The starting design was an antibody Fv seated against a bacterial YdhG-like domain-containing protein. Every structure and binding outcome described here was predicted by computation, and none came from an assay.

Target: MTAKRAPNSATASKNITKRIQELGDWRGETLAWVRQVIHDADPEIQEEWKWMGTPVWSHDGGVCTGESYKQVVKLTFFRGASLQDPRKLFNSSLEGNTRRAIDIRAGEKLNEAAFKKLIRAAVAANSAATRASTSGGRSGRRSPT

Starting design: VH: EVQLQQSGAELVRPGALVKLSCKASGFTIDRSAIHWVKQRPEQGLELIGWIFLEKGATIYDPKFQDKASITADTSSNTAYLQLSSLTSEDTAVYYCARQAFMFLDYWGQGTTLTVSS VL: DIKMTQSPSSMSASLGESVTITCKASRDIEKSVSWYQQKPWKSPKTLIYYGNYLDDGVPSRFSGSGSGQDYSLTISSLESDDTATYYCLQDRSALFTFGSGTKLELK

The predicted pose of the binder on its target:
């Protein structure tokens, strides 16, 4: 039996909507577009609202964030370094071993098809990591009690 | 390379005021939240508060609200922690730390403050 | 305020063993937890963020798990370099709080 937790995602979604409205400029429009494309790519995506008011999209783990700064909207992908990015959407945080980011400035547009592919790849990477960790070869280690 | 260089050890009397500094290199200080953390001798870590200039936010743990003042200056790329009305309870190591993403990724080396009569 | 109850306060273990350190949050923190290692006279160092993501350069023998209010750090195959104090930190609220710490000693 699956007892449902209180829907933290419903509260997170309301907060994200409110942030988009409160921004009131190109950043709000950009974040609204990003949010819609993410949901179009993965209808099962979950929304989270982290400290400092940061939207997070997740499916089997973190997919990306949507941070709003004075001059950029920044999308940080948790597993970005392991993703194929042939259209070079990643343009920030390029030095890390795991994370990558997309900085979007006023007047810039992401290629929608490429961005959807990136979202789906991130979800697939999360799902692959989940399978590897749950099937980790042998039975779980013994814990002393 | 990211570094946080903190000011040197301080020995001060009760009731005094002290201002500790945390100079950033390898990044601009306004683009990250900078946290201040207190650790009394042989005790755990305690958040004092943080400043994030680009978001216009400064937050304090309520127990430090009347003790601490956190500021930062982009021209010197330095964050500051001011502590007032010092008592022996303020004797501690004070760390600054940068928040990247969702964790504290770089820490300063710590500044030892000793409050002694 | 979100309180983090960390246990145990100290432990001893042998090389090659596995140990688990726990933190319980006073409310659901949605994996908003990071784990830090502090060696004597040193600044803390990040191990884990967002519940179970290893920071760059952290050995895979460190792992994080948990959800809701209950989180753990597991260190498998202990090495002498793992002698340290370990802290959890919640970042679900703007007012971050640390767990009280777990001192790990190798016997």
């Amino acid at each position: 039996m699956t007892a449902k937790r209180a829907p933290n995602s419903a509260t997170a979604s309301k907060n994200i909507t409110k942030r988009i409205q409160e921004l009131g400029d190109w950043r709000g429009e950009t974040l609204a577009w990003v949010r819609q494309v993410i949901h179009d790519a993965d209808p099962e995506i979950q929304e989270e609202w982290k400290w400092m008011g940061t939207p997070v999209w997740s499916h089997d783990g973190g997919v990306c964030t949507g941070e709003s700064y004075k001059q950029v909207v920044k999308l940080t992908f948790f597993r970005g370094a392991s993703l194929q990015d042939p259209r070079k959407l990643f343009n920030s945080s390029l030095e890390g071993n795991t994370r990558r980011a997309i900085d979007i400035r006023a007047g810039e547009k992401l290629n929608e098809a490429a961005f959807k592919k990136l979202i789906r790849a991130a979800v697939a990477a999360n799902s692959a990591a989940t399978r590897a960790s749950t099937s980790g070869g042998r039975s779980g280690r013994r814990s002393p009690t | 390379e990211v570094q946080l260089q903190q000011s040197g050890a301080e020995l001060v009397r009760p009731g005094a005021l002290v201002k500790l500094s945390c100079k950033a290199s390898g990044f601009t200080i306004d683009r990250s939240a900078i946290h201040w953390v207190k650790q009394r001798p042989e005790q755990g870590l305690e958040l004092i508060g943080w400043i994030f200039l680009e978001k216009g936010a400064t937050i304090y743990d309520p127990k430090f609200q009347d003790k601490a003042s956190i500021t930062a200056d982009t021209s010197s790329n330095t964050a500051y922690l001011q502590l007032s009305s010092l008592t022996s309870e303020d004797t501690a190591v004070y760390y600054c730390a940068r928040q990247a993403f969702m964790f504290l990724d770089y820490w300063g080396q710590g500044t030892t403050l000793t409050v002694s009569s | 305020d979100i309180k983090m109850t960390q246990s145990p306060s100290s432990m001893s273990a042998s090389l090659g063993e596995s140990v688990t350190i726990t933190c319980k949050a006073s409310r659901d923190i949605e994996k908003s937890v990071s784990w830090y290692q502090q060696k004597p006279w040193k600044s803390p160092k990040t191990l884990i963020y967002y519940g179970n993501y290893l920071d760059d350069g952290v050995p895979s023998r460190f792992s994080g798990s948990g959800s809701g209010q209950d989180y753990s750090l597991t260190i498998s195959s202990l090495e002498s370099d793992d002698t340290a104090t370990y802290y959890c930190l919640q970042d679900r609220s703007a007012l971050f709080t640390f767990g009280s710490g777990t001192k790990l000693e190798l016997k």

Numbering runs sequentially along each chain rather than by an antibody scheme. Binder residues are labelled heavy or light, and unlabelled residues belong to the target.

Heavy Trp50, heavy Gln99 and light Phe96 gathered around target Trp51, while heavy Phe101 and heavy Met102 in CDR-H3 lay against Phe78. The light chain supplied hydrogen bonds, including light Ser32 to Lys50 and light Tyr49 to Arg99. This design was the first template, the best design so far, from which a variant was made and against which it was judged.

When the binder underwent light Y49M, a framework substitution, its complex was predicted to form less readily. Methionine lacks the hydroxyl with which tyrosine can bond to Arg99, but the variant could not be placed reliably, so the cause remained uncertain.

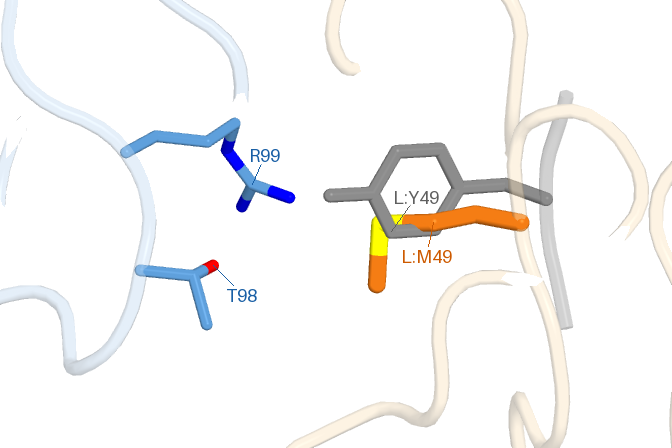
Light Y49M is overlaid on the template's pose near target Thr98 and Arg99, with the old side chain gray, the new one orange and target residues blue. The close-ups each come from a single predicted structure, whose polar contacts are dashed; some don't hold up in repeat predictions, and the text doesn't count them.

The binder with heavy K55R, in CDR-H2, was a predicted hit comparable to the template, which was kept. The lysine had rested against Met52 and Tyr69, whereas the arginine sat near the like charge of Arg19. Light-chain contacts gained with Arg99 and Gly61 may have offset heavy-chain losses at Trp51 and Tyr69.

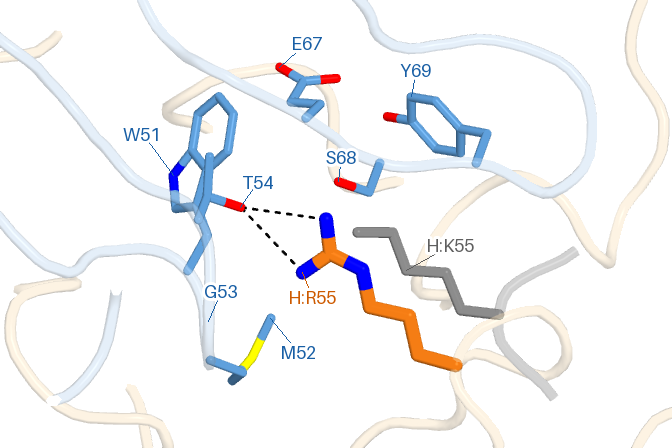
Heavy K55R is shown with target Trp51, Met52 and Tyr69.

Together, light S32P in CDR-L1 and light D56S in CDR-L2 greatly decreased predicted affinity and were discarded. The original residues had hydrogen-bonded to Lys50 and the Asn97 backbone, respectively. No dependable structure emerged, and neither substitution could be blamed alone.

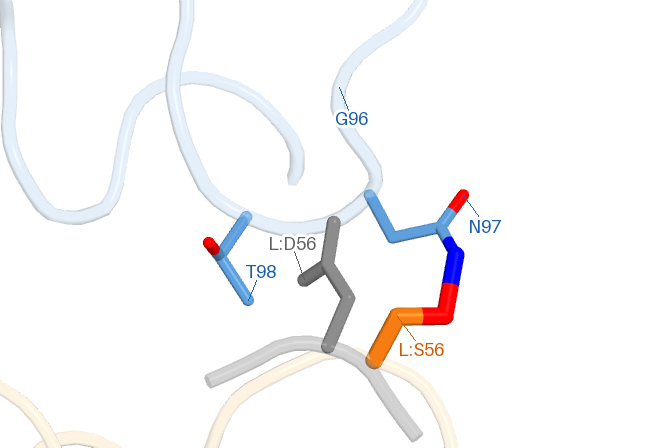
Light D56S is shown with target Gly96, Asn97 and Thr98.

The consequence of heavy R31D in CDR-H1 with light S32D was greatly strengthened predicted binding, and this variant became the template. Heavy Arg31 had made no steady contact, but in a shifted pose the aspartate met Tyr69 and Lys70 and bonded to the latter's backbone. Neighbouring heavy Asp30 gained a salt bridge to Lys70, and light Asp32 replaced the serine's hydrogen bond to Lys50 with a salt bridge. Negative charge plausibly suited both target lysines, although the credit could not be divided between the substitutions.

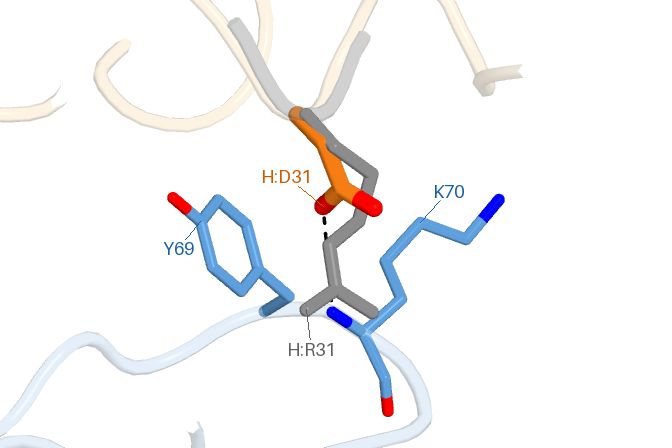
Heavy R31D is shown with target Tyr69 and Lys70, the old binder overlaid on the new pose.

With heavy F103E in CDR-H3, modelled binding went down, so the template stood. The phenylalanine had only grazed Arg99, and the glutamate formed a salt bridge with it. However, light Tyr49 lost its hydrogen bond to Arg99, light Asp56 lost its bonding to Thr98, and light Arg92 came near the like charge of Lys50. The new bridge apparently cost more than it supplied.

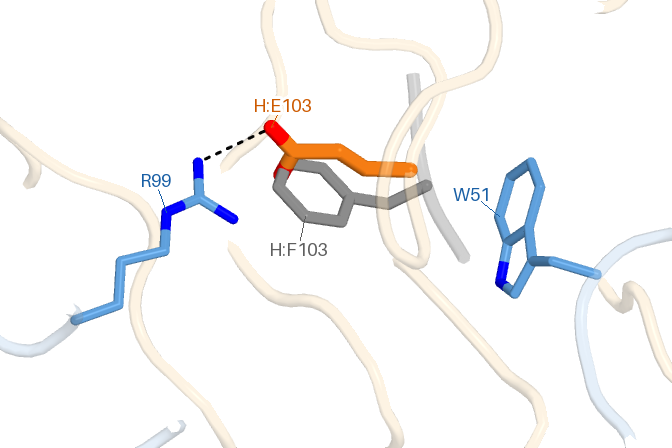
Heavy F103E is shown with target Trp51 and Arg99.

Once the binder carried light A94L in CDR-L3, the complex was expected to form more readily, making this the new template. Like the alanine, the leucine touched Trp51, but it added a hydrogen bond through its backbone, and heavy Ala33 also came against that tryptophan. Since either residue has the backbone for such a bond, the larger side chain may have helped by settling the loop.

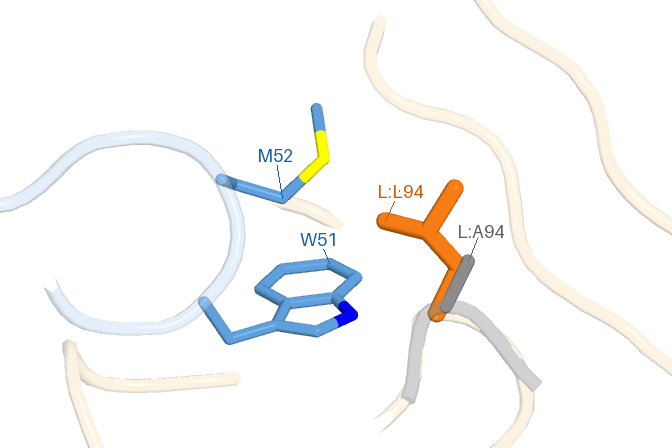
Light A94L is shown with target Trp51 and Met52.

The heavy K55F variant was computed to be about as strong a hit as the template and was not adopted. The lysine had touched Met52 and bonded to its backbone, at the price of lying near Arg19. Phenylalanine leaned on both residues with neither the repulsion nor the bond, seemingly an even exchange.

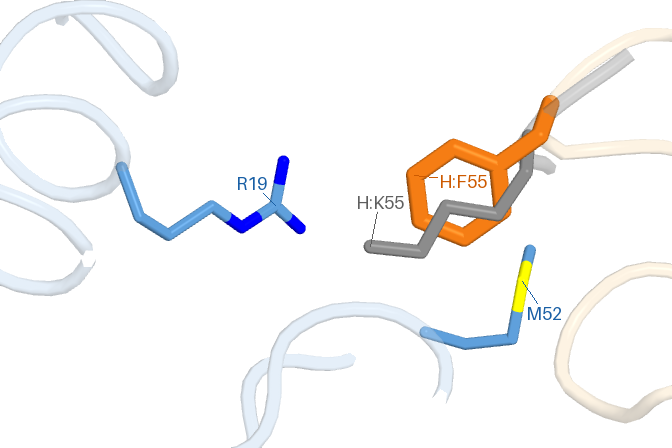
Heavy K55F is shown with target Arg19 and Met52.

Light E30Q in CDR-L1, paired with light D56E, did not appreciably alter predicted affinity, and neither was kept. Light Gln30 turned a faint contact with Asn8 into a hydrogen bond. Light Glu56 retained the aspartate's bonds to Asn97 and Thr98 and its salt bridge to Arg99, and engaged that loop more extensively, while light Tyr49 lost its packing against Arg99. The added contacts brought no evident benefit.

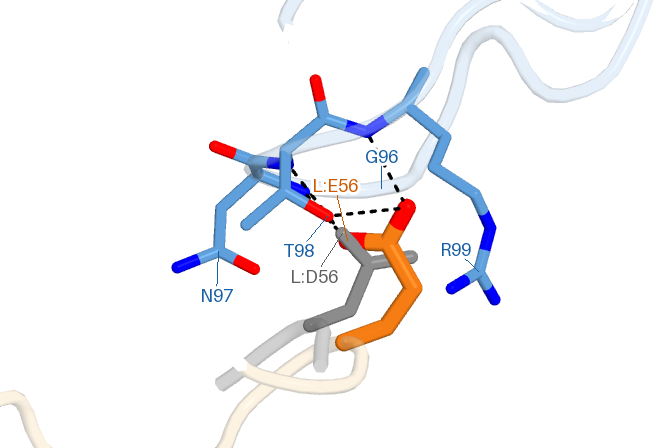
Light D56E is shown with the target loop from Gly96 to Arg99.

The modelled result of heavy S32R in CDR-H1 with heavy F101Y was preserved binding, leaving the template unchanged. Unlike the serine, the arginine reached Tyr69 and hydrogen-bonded to it, though light Leu94 lost its packing against Trp51. Heavy Tyr101 covered the same Thr54, Thr65, Glu67, Thr76 and Phe78 surface as the phenylalanine, suggesting that either ring fitted there.

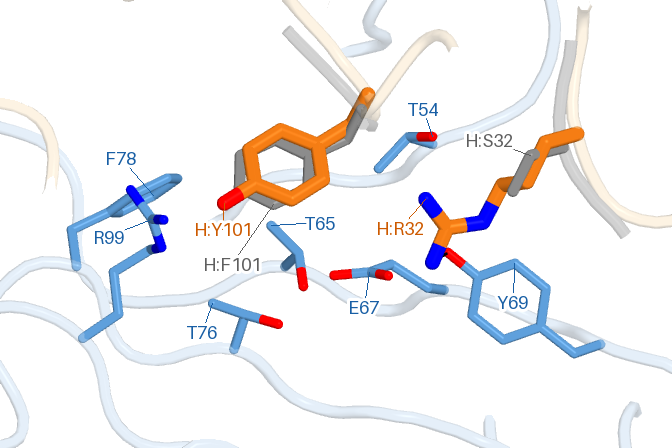
Heavy F101Y and heavy S32R are shown with target Thr65, Glu67, Tyr69, Thr76 and Phe78.

With heavy D31Y, predicted binding fell sharply, and the aspartate stayed. The tyrosine still touched Tyr69 but gave up Lys70 and its backbone hydrogen bond. The salt bridge from heavy Asp30 to Lys70 disappeared too, as did the contact of heavy Ala33 with Trp51. This lone substitution showed that heavy position 31 mattered in its own right, probably because a compact acid held the loop against Lys70.

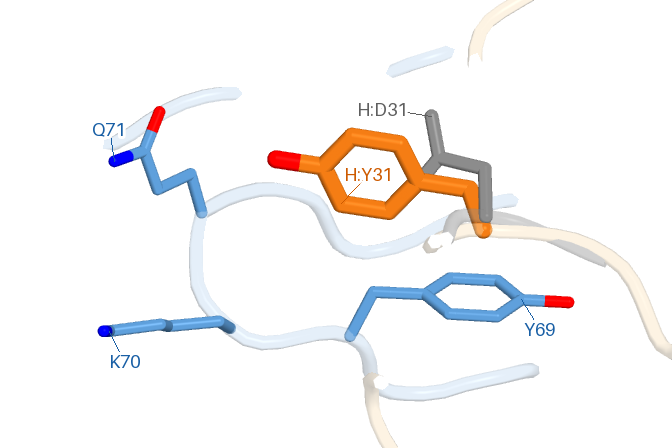
Heavy D31Y is shown with target Tyr69, Lys70 and Gln71, the old binder overlaid on the new pose.

When the binder took on heavy D31S and light D56H, its complex was predicted to form far less readily, and both were dropped. The pose shifted, and the serine lost Lys70 and merely brushed Tyr69. The histidine touched Asn97 without the aspartate's hydrogen bonds or its bridge to Arg99. An acid had been removed from beside each of two basic residues, and either loss could have been responsible.

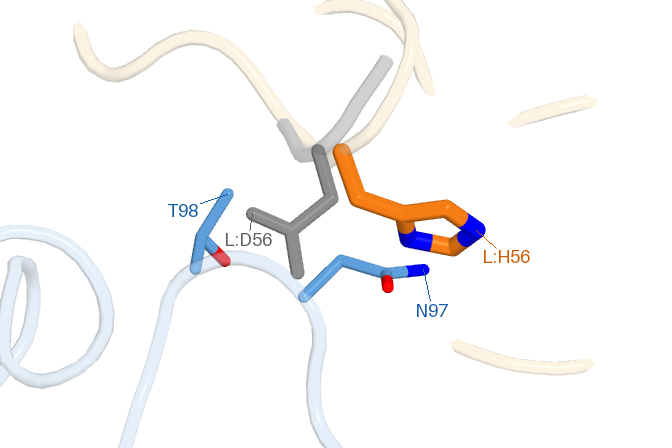
Light D56H is shown with target Asn97 and Thr98, the old binder overlaid on the new pose.

The binder with light E30I matched the template as a predicted hit and did not replace it. The glutamate had only skimmed Asn8 and Lys50, and the isoleucine skimmed Lys50 alone, consistent with a peripheral position. Some contacts with Trp51, including the light Leu94 backbone bond, also vanished without an evident penalty.

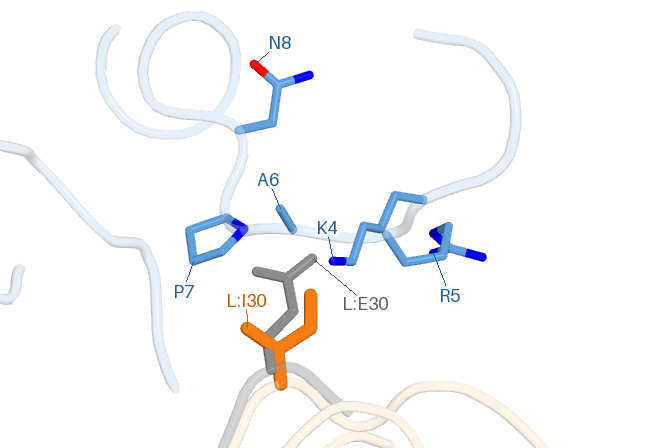
Light E30I is shown with the target segment from Lys4 to Asn8.

Combining heavy K55R with heavy F103S left computed affinity about the same, so the template remained. The arginine kept the lysine's hold on Met52 and pressed against Arg19 despite their like charges. The serine gave up the phenylalanine's marginal contact with Arg99, which heavy Phe101 now touched. This suggested that the earlier heavy F103E penalty owed more to adding glutamate than to removing the ring.

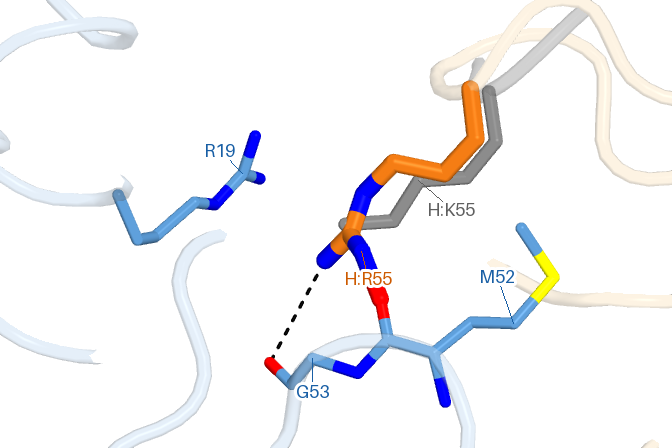
Heavy K55R is shown with target Arg19, Met52 and Gly53.

The effect of heavy Q99F in CDR-H3 was strengthened predicted binding, and the variant became the template. Glutamine had touched only Trp51, whereas phenylalanine lay against Lys50 as well. Light Asp91 gained a salt bridge to Lys50, and heavy Phe101 and heavy Phe103 met Arg99 as light Tyr49 let go of it. An aromatic ring plausibly suited both the indole of Trp51 and the hydrocarbon stem of Lys50 better than an amide did.

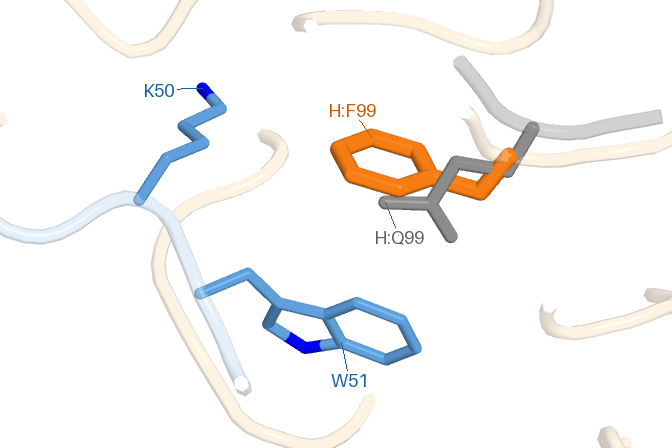
Heavy Q99F is shown with target Lys50 and Trp51.

With heavy K55R on this template, modelled binding stayed put, and lysine was retained. Arginine bonded to the backbone of Gly53 as well as that of Met52 and touched Arg19, but the like charges remained close, perhaps cancelling any gain.

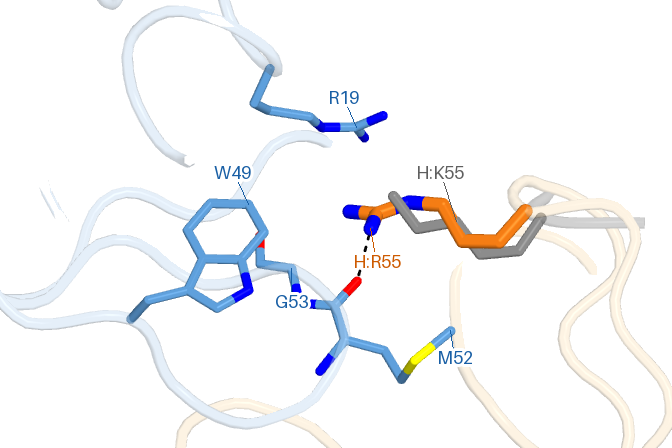
Heavy K55R is shown with target Arg19, Trp49, Met52 and Gly53.

After light Y50H in CDR-L2, the complex was expected to form about as readily, and the template was kept. The tyrosine had bonded to Glu48 and rested on Phe78, while the histidine scarcely reached Glu48. A new backbone hydrogen bond from light Asp91 to Lys50 may have compensated, but the contacts did not clearly explain the tolerance.

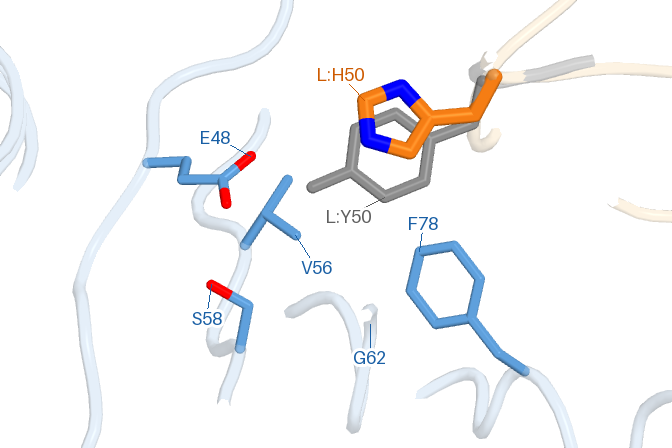
Light Y50H is shown with target Glu48, Val56 and Phe78.

The binder with heavy A33S, in CDR-H1, was a weaker predicted hit than the template and was set aside. Alanine had sat against Trp51, but serine hardly touched it, and heavy Lys55 lost its bond to the Met52 backbone. A polar hydroxyl probably suited the tryptophan's surface less well than a plain methyl group.

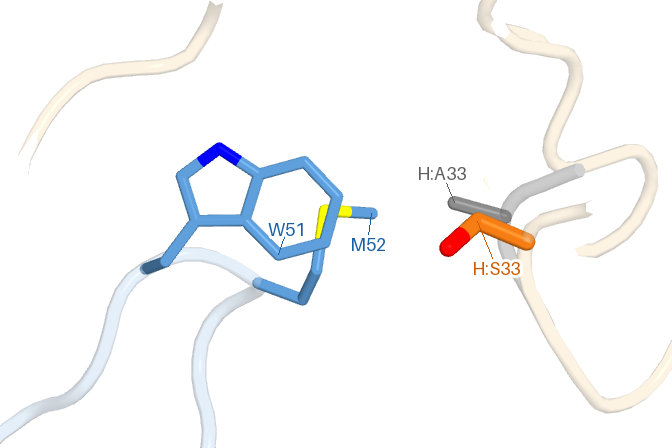
Heavy A33S is shown with target Trp51 and Met52.

The best design overall carried heavy R31D, heavy Q99F, light S32D and light A94L. It was predicted to bind far better than the starting design, with a confidently modelled interface.

Final design: VH: EVQLQQSGAELVRPGALVKLSCKASGFTIDDSAIHWVKQRPEQGLELIGWIFLEKGATIYDPKFQDKASITADTSSNTAYLQLSSLTSEDTAVYYCARFAFMFLDYWGQGTTLTVSS VL: DIKMTQSPSSMSASLGESVTITCKASRDIEKDVSWYQQKPWKSPKTLIYYGNYLDDGVPSRFSGSGSGQDYSLTISSLESDDTATYYCLQDRSLLFTFGSGTKLELK

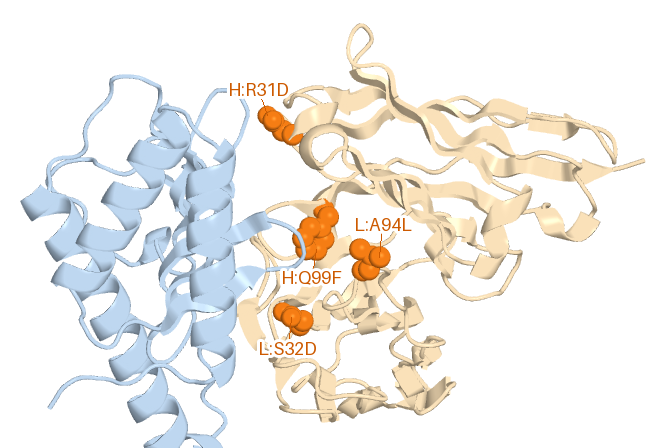
The final complex is shown with the target pale blue, the binder pale orange and side chains that differ from the start as orange spheres.

Overall, the predictions favored a nonpolar core bordered by acids. Around target Trp51, they preferred phenylalanine at heavy 99, alanine at heavy 33 and leucine at light 94, although that leucine had no steady contact in the final model. Heavy His35, heavy Trp50 and light Phe96 completed this enclosure but were never varied. An aromatic ring at heavy 101, alongside heavy Met102, covered the Phe78 patch. At the border, the favored arrangement set aspartates against the target's basic residues: heavy 30 and 31 at Lys70, light 32 and 91 at Lys50, and light 55 and 56 at Arg99. Of these, only heavy 31 was tested alone.

Heavy 55, light 30 and light 50 tolerated the replacements tried without predicted benefit. The predictions disfavored losing heavy Asp31, placing serine at heavy 33 or methionine at light 49, and pairing proline at light 32 with serine at light 56. They also disfavored glutamate at heavy 103, which suggested that even on this basic surface an added acid had to fit with the bonds already around it.